# Minibinder designs against an Omnitrophica CBM-cenC protein

The target was a CBM-cenC domain-containing protein from an Omnitrophica bacterium, possibly a single domain of it: MRKIILGLVPALMLTAAPAAAEQIVAVNLDDAGTLATLIETDTKIKTEGDGSIRITAAWPVTVPLHDASGLNLDNVKLVYKAQVRSKDLVGKAYLEMWVRVKGQAYFSRGTTSFIEGTNKKWQTIVTPFILQPGQVADQVMLNIIVNGKGTVWVDDIVLEGDPLIPTPK

The starting design was a 70-residue minibinder: DYQGQYPYSPEFMKEAFEVYEMLRKAFNKTGSKKKKAFYAEGLDALFQILDKNDPEILKKLKEFVKEELK

Here is the predicted structure of the unmutated complex.
Amino acid sequence: MRKIILGLVPALMLTAAPAAAEQIVAVNLDDAGTLATLIETDTKIKTEGDGSIRITAAWPVTVPLHDASGLNLDNVKLVYKAQVRSKDLVGKAYLEMWVRVKGQAYFSRGTTSFIEGTNKKWQTIVTPFILQPGQVADQVMLNIIVNGKGTVWVDDIVLEGDPLIPTPK
Amino acid sequence: DYQGQYPYSPEFMKEAFEVYEMLRKAFNKTGSKKKKAFYAEGLDALFQILDKNDPEILKKLKEFVKEELK
Repeated sequence: MRKIILGLVPALMLTAAPAAAEQIVAVNLDDAGTLATLIETDTKIKTEGDGSIRITAAWPVTVPLHDASGLNLDNVKLVYKAQVRSKDLVGKAYLEMWVRVKGQAYFSRGTTSFIEGTNKKWQTIVTPFILQPGQVADQVMLNIIVNGKGTVWVDDIVLEGDPLIPTPK
Repeated sequence: DYQGQYPYSPEFMKEAFEVYEMLRKAFNKTGSKKKKAFYAEGLDALFQILDKNDPEILKKLKEFVKEELK
């Protein structure tokens, strides 16, 4: 059995020097990225309701948006969707979902469903995860990857499930 | 049919998930905008380390994250 990772964008080219552990420490100790990066609620730019999440990324980030636990799901195509906008985004933003099945973690990344540049209209981005019969997920964690720099707004985060039809073979 | 762990070993993914959980929980717990940004950058580091599929680098990230979250 093979598992499909929907994709990784190699933003690590600048940080992939031979001493990766040292570079991880340097990134975290060099607060220039932290001081420039901001994740907050935007009450003006939103679809409806209380607001959207605005991510002003000076460096690539992965932002946790929601965690659903206590689940008992299998035999279903999970579809994680969100509404997004962008401003001056150099790079791509797309969804990531982690799924825990019988103590094992899996993920999918919607690298073909992305936003970039400046897009002032809300658009839907997605990533799916198929749970076969017997692949019982107890937890799903919903993230957005901003693999670049710029501003991204996220709103209307939805996890849907489309039942599979078992194949009798 | 494919999602989520190939080409990574179950042991590698278990360690990766532990790091992910530490950072995600810290991100959700803090009210500090600086710390939220820091943890989100840490999650990007994990994302990049997954692409490299290197257990030694992952172990070093785990140690760093544990120390940072003391």

The site lay mainly on the target's strands, where exposed W98, F107 and M141 sat among charged D67, R100 and R109. The binder laid its first two helices across this face and ran its N-terminal loop beside the target's F107 and I130. All structures and binding outcomes here were computed and would need experimental confirmation.

## 1. Positions 37 and 64

With A to F at position 37 and F to Y at position 64, the binder was predicted to bind worse than the start. The small A37 in helix 2 had rested on the target's T37. The phenyl ring met the target's L38 instead and the pose shifted, which suggested crowding. Position 64, in helix 3, made no lasting contact as either residue. Both mutations were dropped.

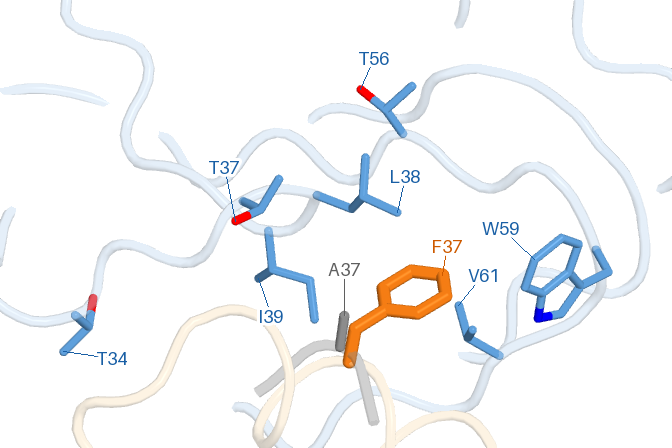
A to F at position 37 near the target's T37 and L38, with the old side chain gray, the new one orange and target residues blue. Here and below, any dashes link polar atoms that lie close in one sampled model; only those that persist from model to model count as bonds in the text.

## 2. Positions 27 and 64

Changing F to M at position 27 and F to I at position 64 seemed to hurt predicted binding badly. F27 in helix 1 had covered the target's nonpolar I39, V63 and P64. The variant could not be placed reliably and was discarded. Flexible methionine may have filled that patch poorly, or losing the ring at position 64 may have disturbed the binder's fold.

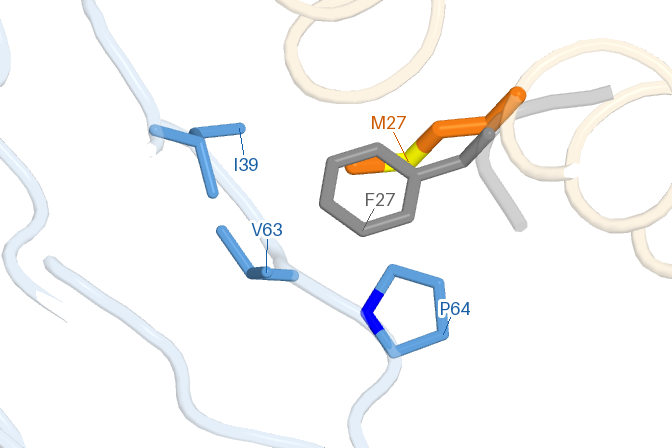
F to M at position 27, with the target's I39, V63 and P64.

## 3. Positions 47 and 64

Given F to A at position 47 and F to Y at position 64, the complex was expected to be more stable. F47 in helix 2 had pressed against the target's R109 and I145, whereas alanine only grazed the surface. As the pose shifted, the binder's D44 gained a hydrogen bond to the target's T62, and its D51 a salt bridge to R109. Removing the ring may have let these polar groups meet, although Y64, still without steady contact, could have contributed. This became the best design so far.

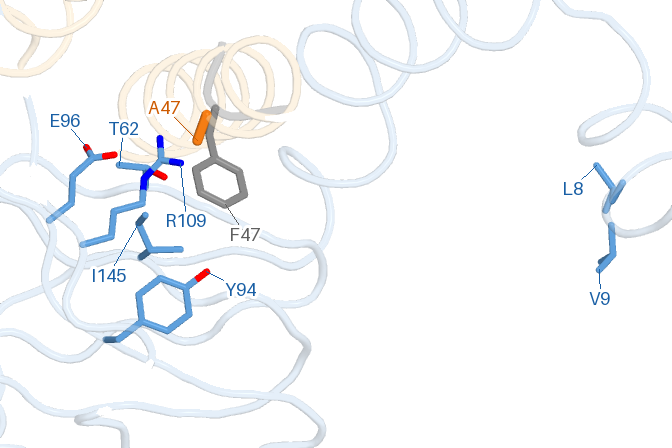
F to A at position 47, with the target's T62, E96, R109 and I145.

## 4. Positions 34 and 50

K to Q at position 34 and L to F at position 50 greatly weakened predicted binding. L50 in helix 2 had touched the target's W98 and F107, but phenylalanine kept only W98, and the binder's M13 also lost F107 as the pose moved. The larger ring perhaps crowded this aromatic pair. Q34 brushed the target's N28, where lysine had made no steady contact. Neither mutation was kept.

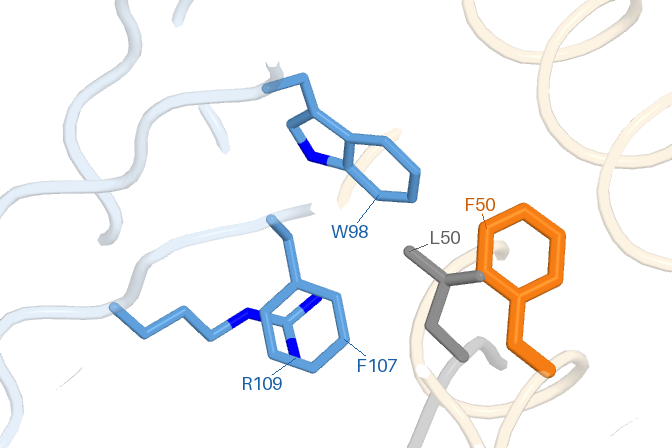
L to F at position 50, with the target's W98, F107 and R109.

## 5. Positions 1 and 10

In the variant with D to E at position 1 and P to L at position 10, modelled recognition of the target was far poorer. D1 had only skimmed the target's R109, T111 and T112, and P10 its Q104, so those contacts did little to explain why no dependable pose emerged. Proline may have helped shape the start of helix 1. Both original residues stayed.

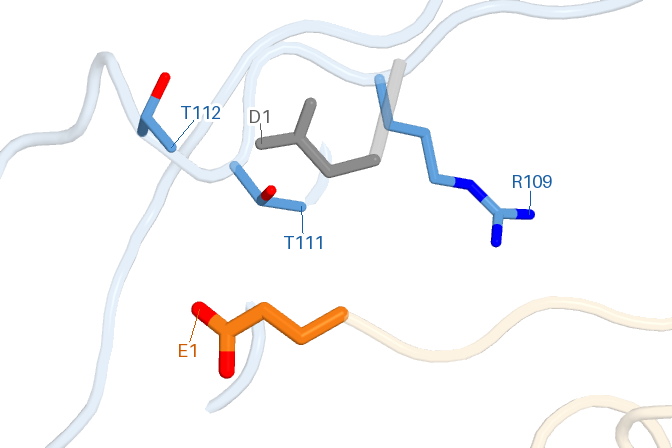
D to E at position 1 near the target's R109, T111 and T112, with the variant laid onto the earlier pose.

## 6. Positions 41 and 64

Computed against the best design so far, E to D at position 41 with Y to R at position 64 was strongly negative for binding. The shorter aspartate lost glutamate's light touch on the target's T37 and W59 to V61, and R64 found no partner. In the shifted pose, the binder's Q3 stopped packing on the target's I130 and its F27 left V63. The mutated residues' own contacts scarcely explained so large a loss, and both mutations were dropped.

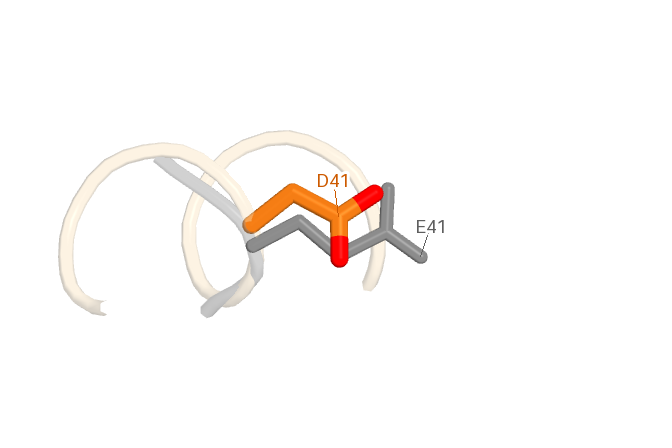
E to D at position 41, with the old binder laid onto the new pose and no target residue near enough to draw.

## 7. Positions 2 and 38

With Y to E at position 2 and F to V at position 38, the binder plausibly bound about the same, by prediction. The loop lost a backbone hydrogen bond from position 2 to the target's R109, while V38 in helix 2 picked up a contact with the target's R2. Either these changes were minor or they offset each other. The best design so far was unchanged.

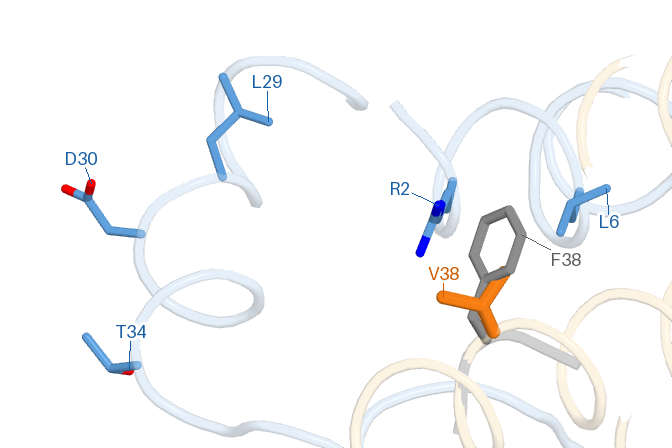
F to V at position 38, with the target's R2, L6 and L29.

## 8. Positions 2, 24, 44 and 48

The combination of Y to I at position 2, R to L at position 24, D to L at position 44 and Q to Y at position 48 seemed very harmful to predicted binding. Leucines could replace neither R24's salt bridge to the target's D67 nor D44's hydrogen bond to the target's T62. The binder took a different pose, with L24 on the target's T37 and I39, and L44 and Y48 out of steady contact. I2 kept the backbone bond to the target's R109. No single cause could be assigned, and the set was discarded.

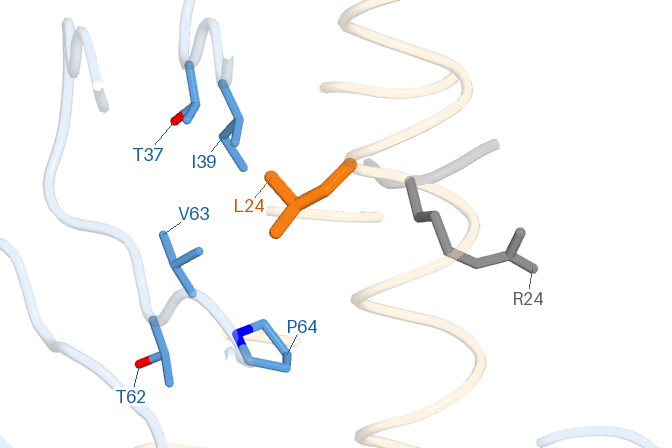
R to L at position 24 near the target's T37, I39 and P64, with the old binder laid onto the new pose.

## 9. Positions 5 and 43

Once the binder acquired Q to E at position 5 and L to V at position 43, the complex was predicted to be far less stable. Q5 had lightly touched the target's F107, and L43 in helix 2 had lain against the target's T62 and P64. Valine is shorter and less suited to helices, which may have mattered, but the variant's placement was too uncertain to tell. Neither mutation went forward.

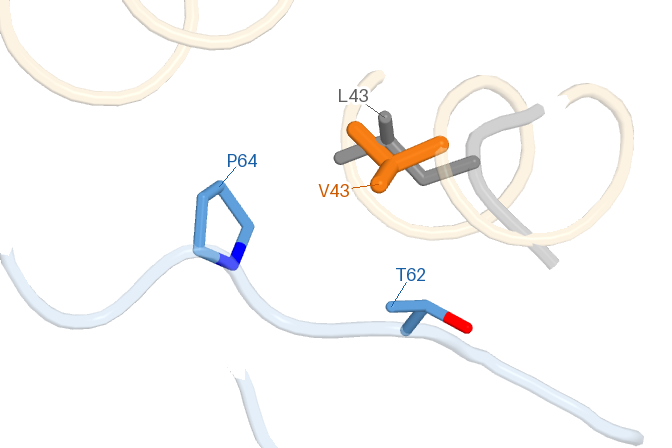
L to V at position 43, with the target's T62 and P64.

## 10. Positions 24 and 47

R to M at position 24 and A to E at position 47 had little net effect on predicted binding. Methionine gave up the salt bridge to the target's D67, but its long chain still lay on P64 and D67 and reached M141. E47 paired with the target's R109 and touched I145, at the price of approaching the like-charged E96. The binder's D44 also lost its bond to the target's T62. Gains and losses may have balanced, and the pair was not adopted.

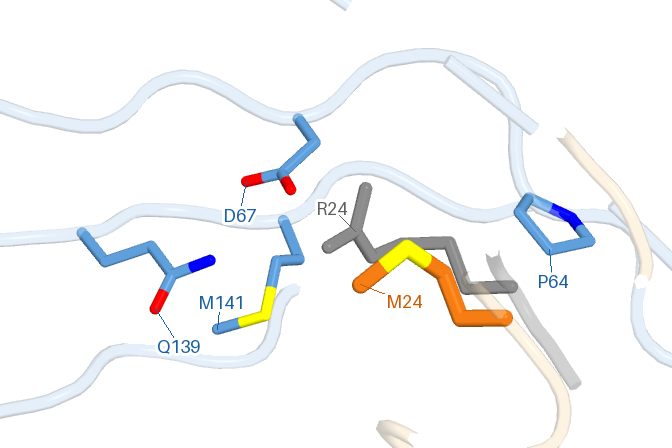
R to M at position 24, with the target's P64, D67 and M141.

## 11. Positions 2 and 24

With Y to F at position 2 and R to D at position 24, predicted recognition was much poorer. D24 set a negative charge beside the target's D67, turning attraction into likely repulsion. The pose shifted, F2 lost the backbone bond to the target's R109, and the binder's Q3 left the target's I130. Design 7 had tolerated losing that backbone bond, so the charge reversal was the stronger suspect. Both mutations were dropped.

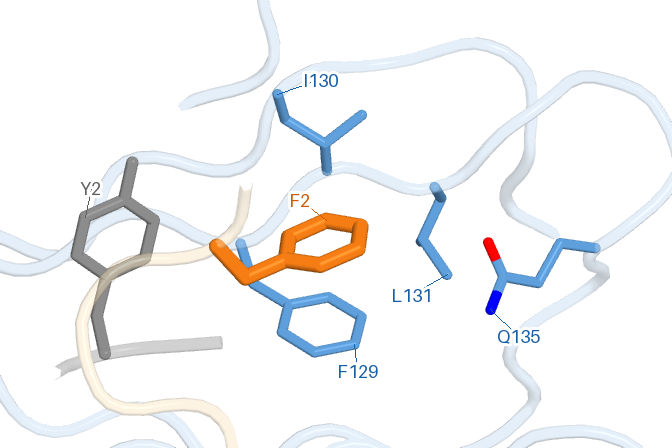
Y to F at position 2 near the target's F129, I130 and L131, with the old binder laid onto the new pose.

## 12. Positions 20 and 37

Relative to the best design so far, Y to T at position 20 with A to K at position 37 gave a large computed loss in binding. Y20 in helix 1 had spanned the target's W98, M141 and N143 and hydrogen-bonded to N143. Threonine reached only M141. K37 met the target's L38 instead of T37, as phenylalanine had in design 1, and the binder's K33 lost its salt bridge to the target's E40. Both substitutions may have fitted poorly, and neither was retained.

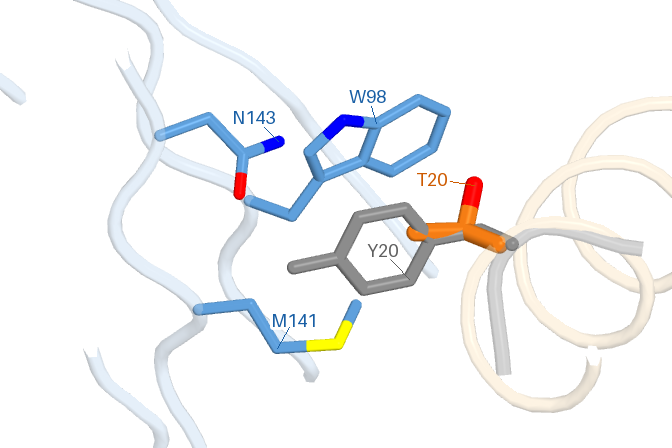
Y to T at position 20, with the target's W98, M141 and N143.

## 13. Positions 20 and 33

Carrying Y to W at position 20 and K to M at position 33, the binder was expected to bind far worse. Tryptophan still covered the target's W98 and M141 but lost the hydrogen bond to N143. M33 could not form lysine's salt bridge to the target's E40. Nonpolar bulk apparently did not make up for these polar links, although their separate worth was unresolved. The variant was set aside.

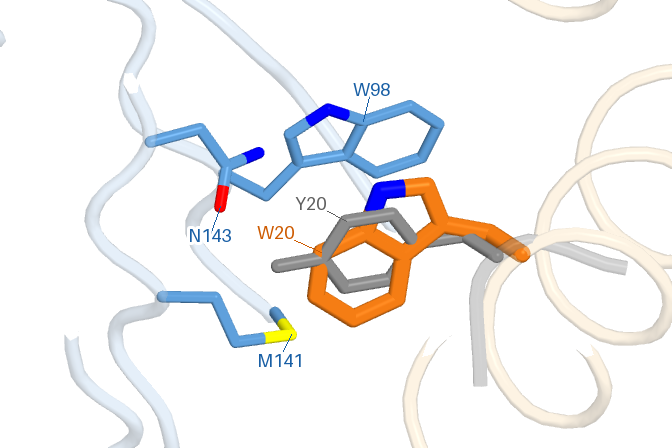
Y to W at position 20, with the target's W98, M141 and N143.

## 14. Positions 5, 41, 45 and 50

Together, Q to S at position 5, E to R at position 41, A to I at position 45 and L to T at position 50 seemed to help predicted binding. S5 settled on the target's Y106. R41 lay against the target's W59, as arginine often does on aromatic rings, and hydrogen-bonded to the P60 backbone. I45 reached the target's I24, where alanine had no steady contact. T50 gave up the target's W98 but kept F107 and added a hydrogen bond to R109. Any of these could have contributed, and all four entered the best design so far.

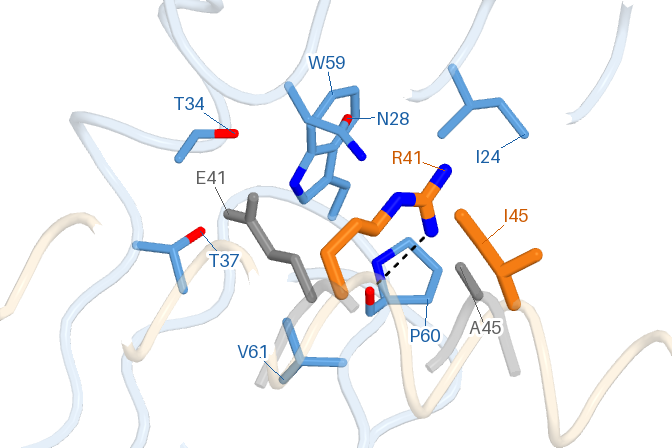
E to R at position 41 and A to I at position 45, with the target's I24, W59, P60 and V61.

## 15. Positions 13 and 51

With M to F at position 13 and D to Q at position 51, the modelled complex was less stable. F13 in helix 1 kept the target's Y106 and F107 but lost W98, which flexible methionine had reached. Neutral Q51 only grazed the target's R109, where aspartate had formed a salt bridge. Either loss could have explained the decline, and M13 and D51 stayed.

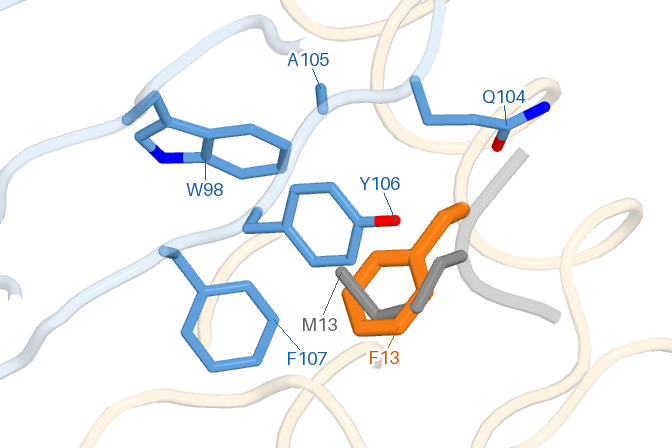
M to F at position 13, with the target's W98, Y106 and F107.

## 16. Positions 17 and 50

F to K at position 17 and T to A at position 50 sharply weakened predicted binding. F17 in helix 1 had nestled among the target's W98, R100, A105 and M141. Lysine kept only R100, placing two positive charges together. A50 lost threonine's contacts with the target's F107 and R109, and the binder's Y8 and M13 also slipped off F107. The aromatic center of the interface appeared to loosen, and both mutations were discarded.

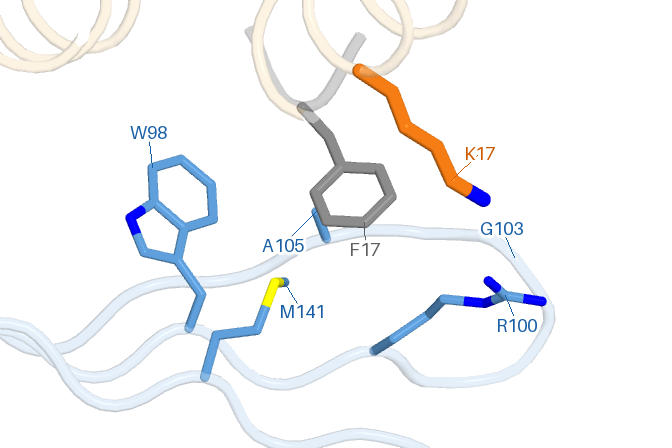
F to K at position 17, with the target's W98, R100, A105 and M141.

## 17. Positions 27 and 41

In the variant with F to A at position 27 and R to N at position 41, computed recognition was poorer. Alanine left the target's I39, V63 and P64 without their partner, while N41 preserved arginine's contact with the target's W59 and bond to the P60 backbone. The missing ring was therefore the likelier cause, though it was not tested alone. The pair was not kept.

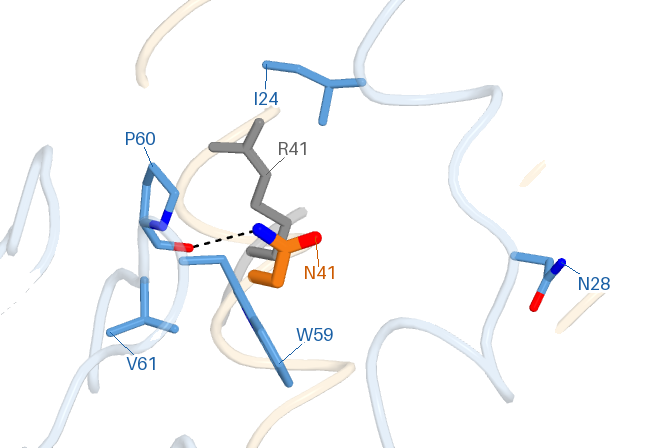
R to N at position 41, with the target's W59, P60 and V61.

## 18. Positions 3 and 6

Compared with the best design so far, Q to K at position 3 with Y to R at position 6 was positive for predicted binding. Q3 had touched the target's F129 and bonded to the I130 backbone. R6 took over both roles and added the target's Y106 and a hydrogen bond to Q135, whereas tyrosine had made no steady contact. K3 and the binder's S5 now paired backbone to backbone with the target's R109 and F107, and its Y2 lay on S108 and P128. The loop seemed to have found a better register along the target's strand, and both mutations were kept.

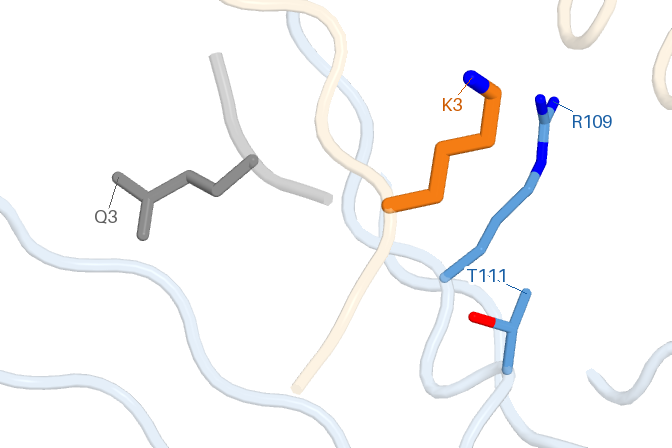
Q to K at position 3 near the target's R109 and T111, with the old binder laid onto the new pose.

## The final design and what the target favors

Design 18, combining the mutations of designs 3, 14 and 18, was the best overall: DYKGSRPYSPEFMKEAFEVYEMLRKAFNKTGSKKKKAFYARGLDILAQITDKNDPEILKKLKEYVKEELK

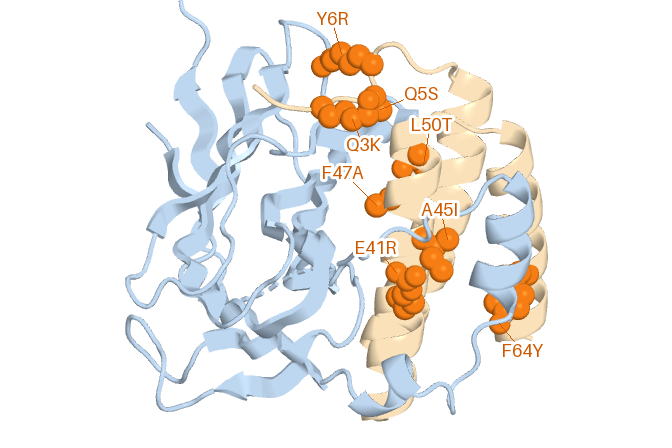
The final complex, with the target pale blue, the binder pale orange and side chains that differ from the start as orange spheres.

This design had a confidently modelled interface and was predicted to bind far better than the start. Mutations always came in groups, so preferences at single positions remained inferences.

On helix 1, the predictions favored flexible M13 and aromatic F17 around the target's W98, a tyrosine at position 20 that could also bond to N143, and a phenyl ring at position 27 over I39, V63 and P64. Position 24 suited a long side chain beside the target's D67, either arginine or, alongside E47, methionine.

On helix 2, they favored small residues at positions 37 and 47, and nonpolar L43 and I45 against the target's P64 and I24, respectively. Polar partners completed this side, with the binder's K33 meeting the target's E40, R41 the P60 backbone, D44 meeting T62, and T50 and D51 both engaging R109. The binder's loop did best paired along the target's F107 to R109, with R6 reaching I130 and Q135. Helix 3 also contributed in the final model, with Y64 on the target's V25 and A26.

The predictions argued against a negative charge facing the target's D67 or a positive one at position 17 facing R100. They also disfavored designs with added bulk at positions 37 or 50, with F17, Y20 or F27 replaced, or with several polar links traded for nonpolar side chains.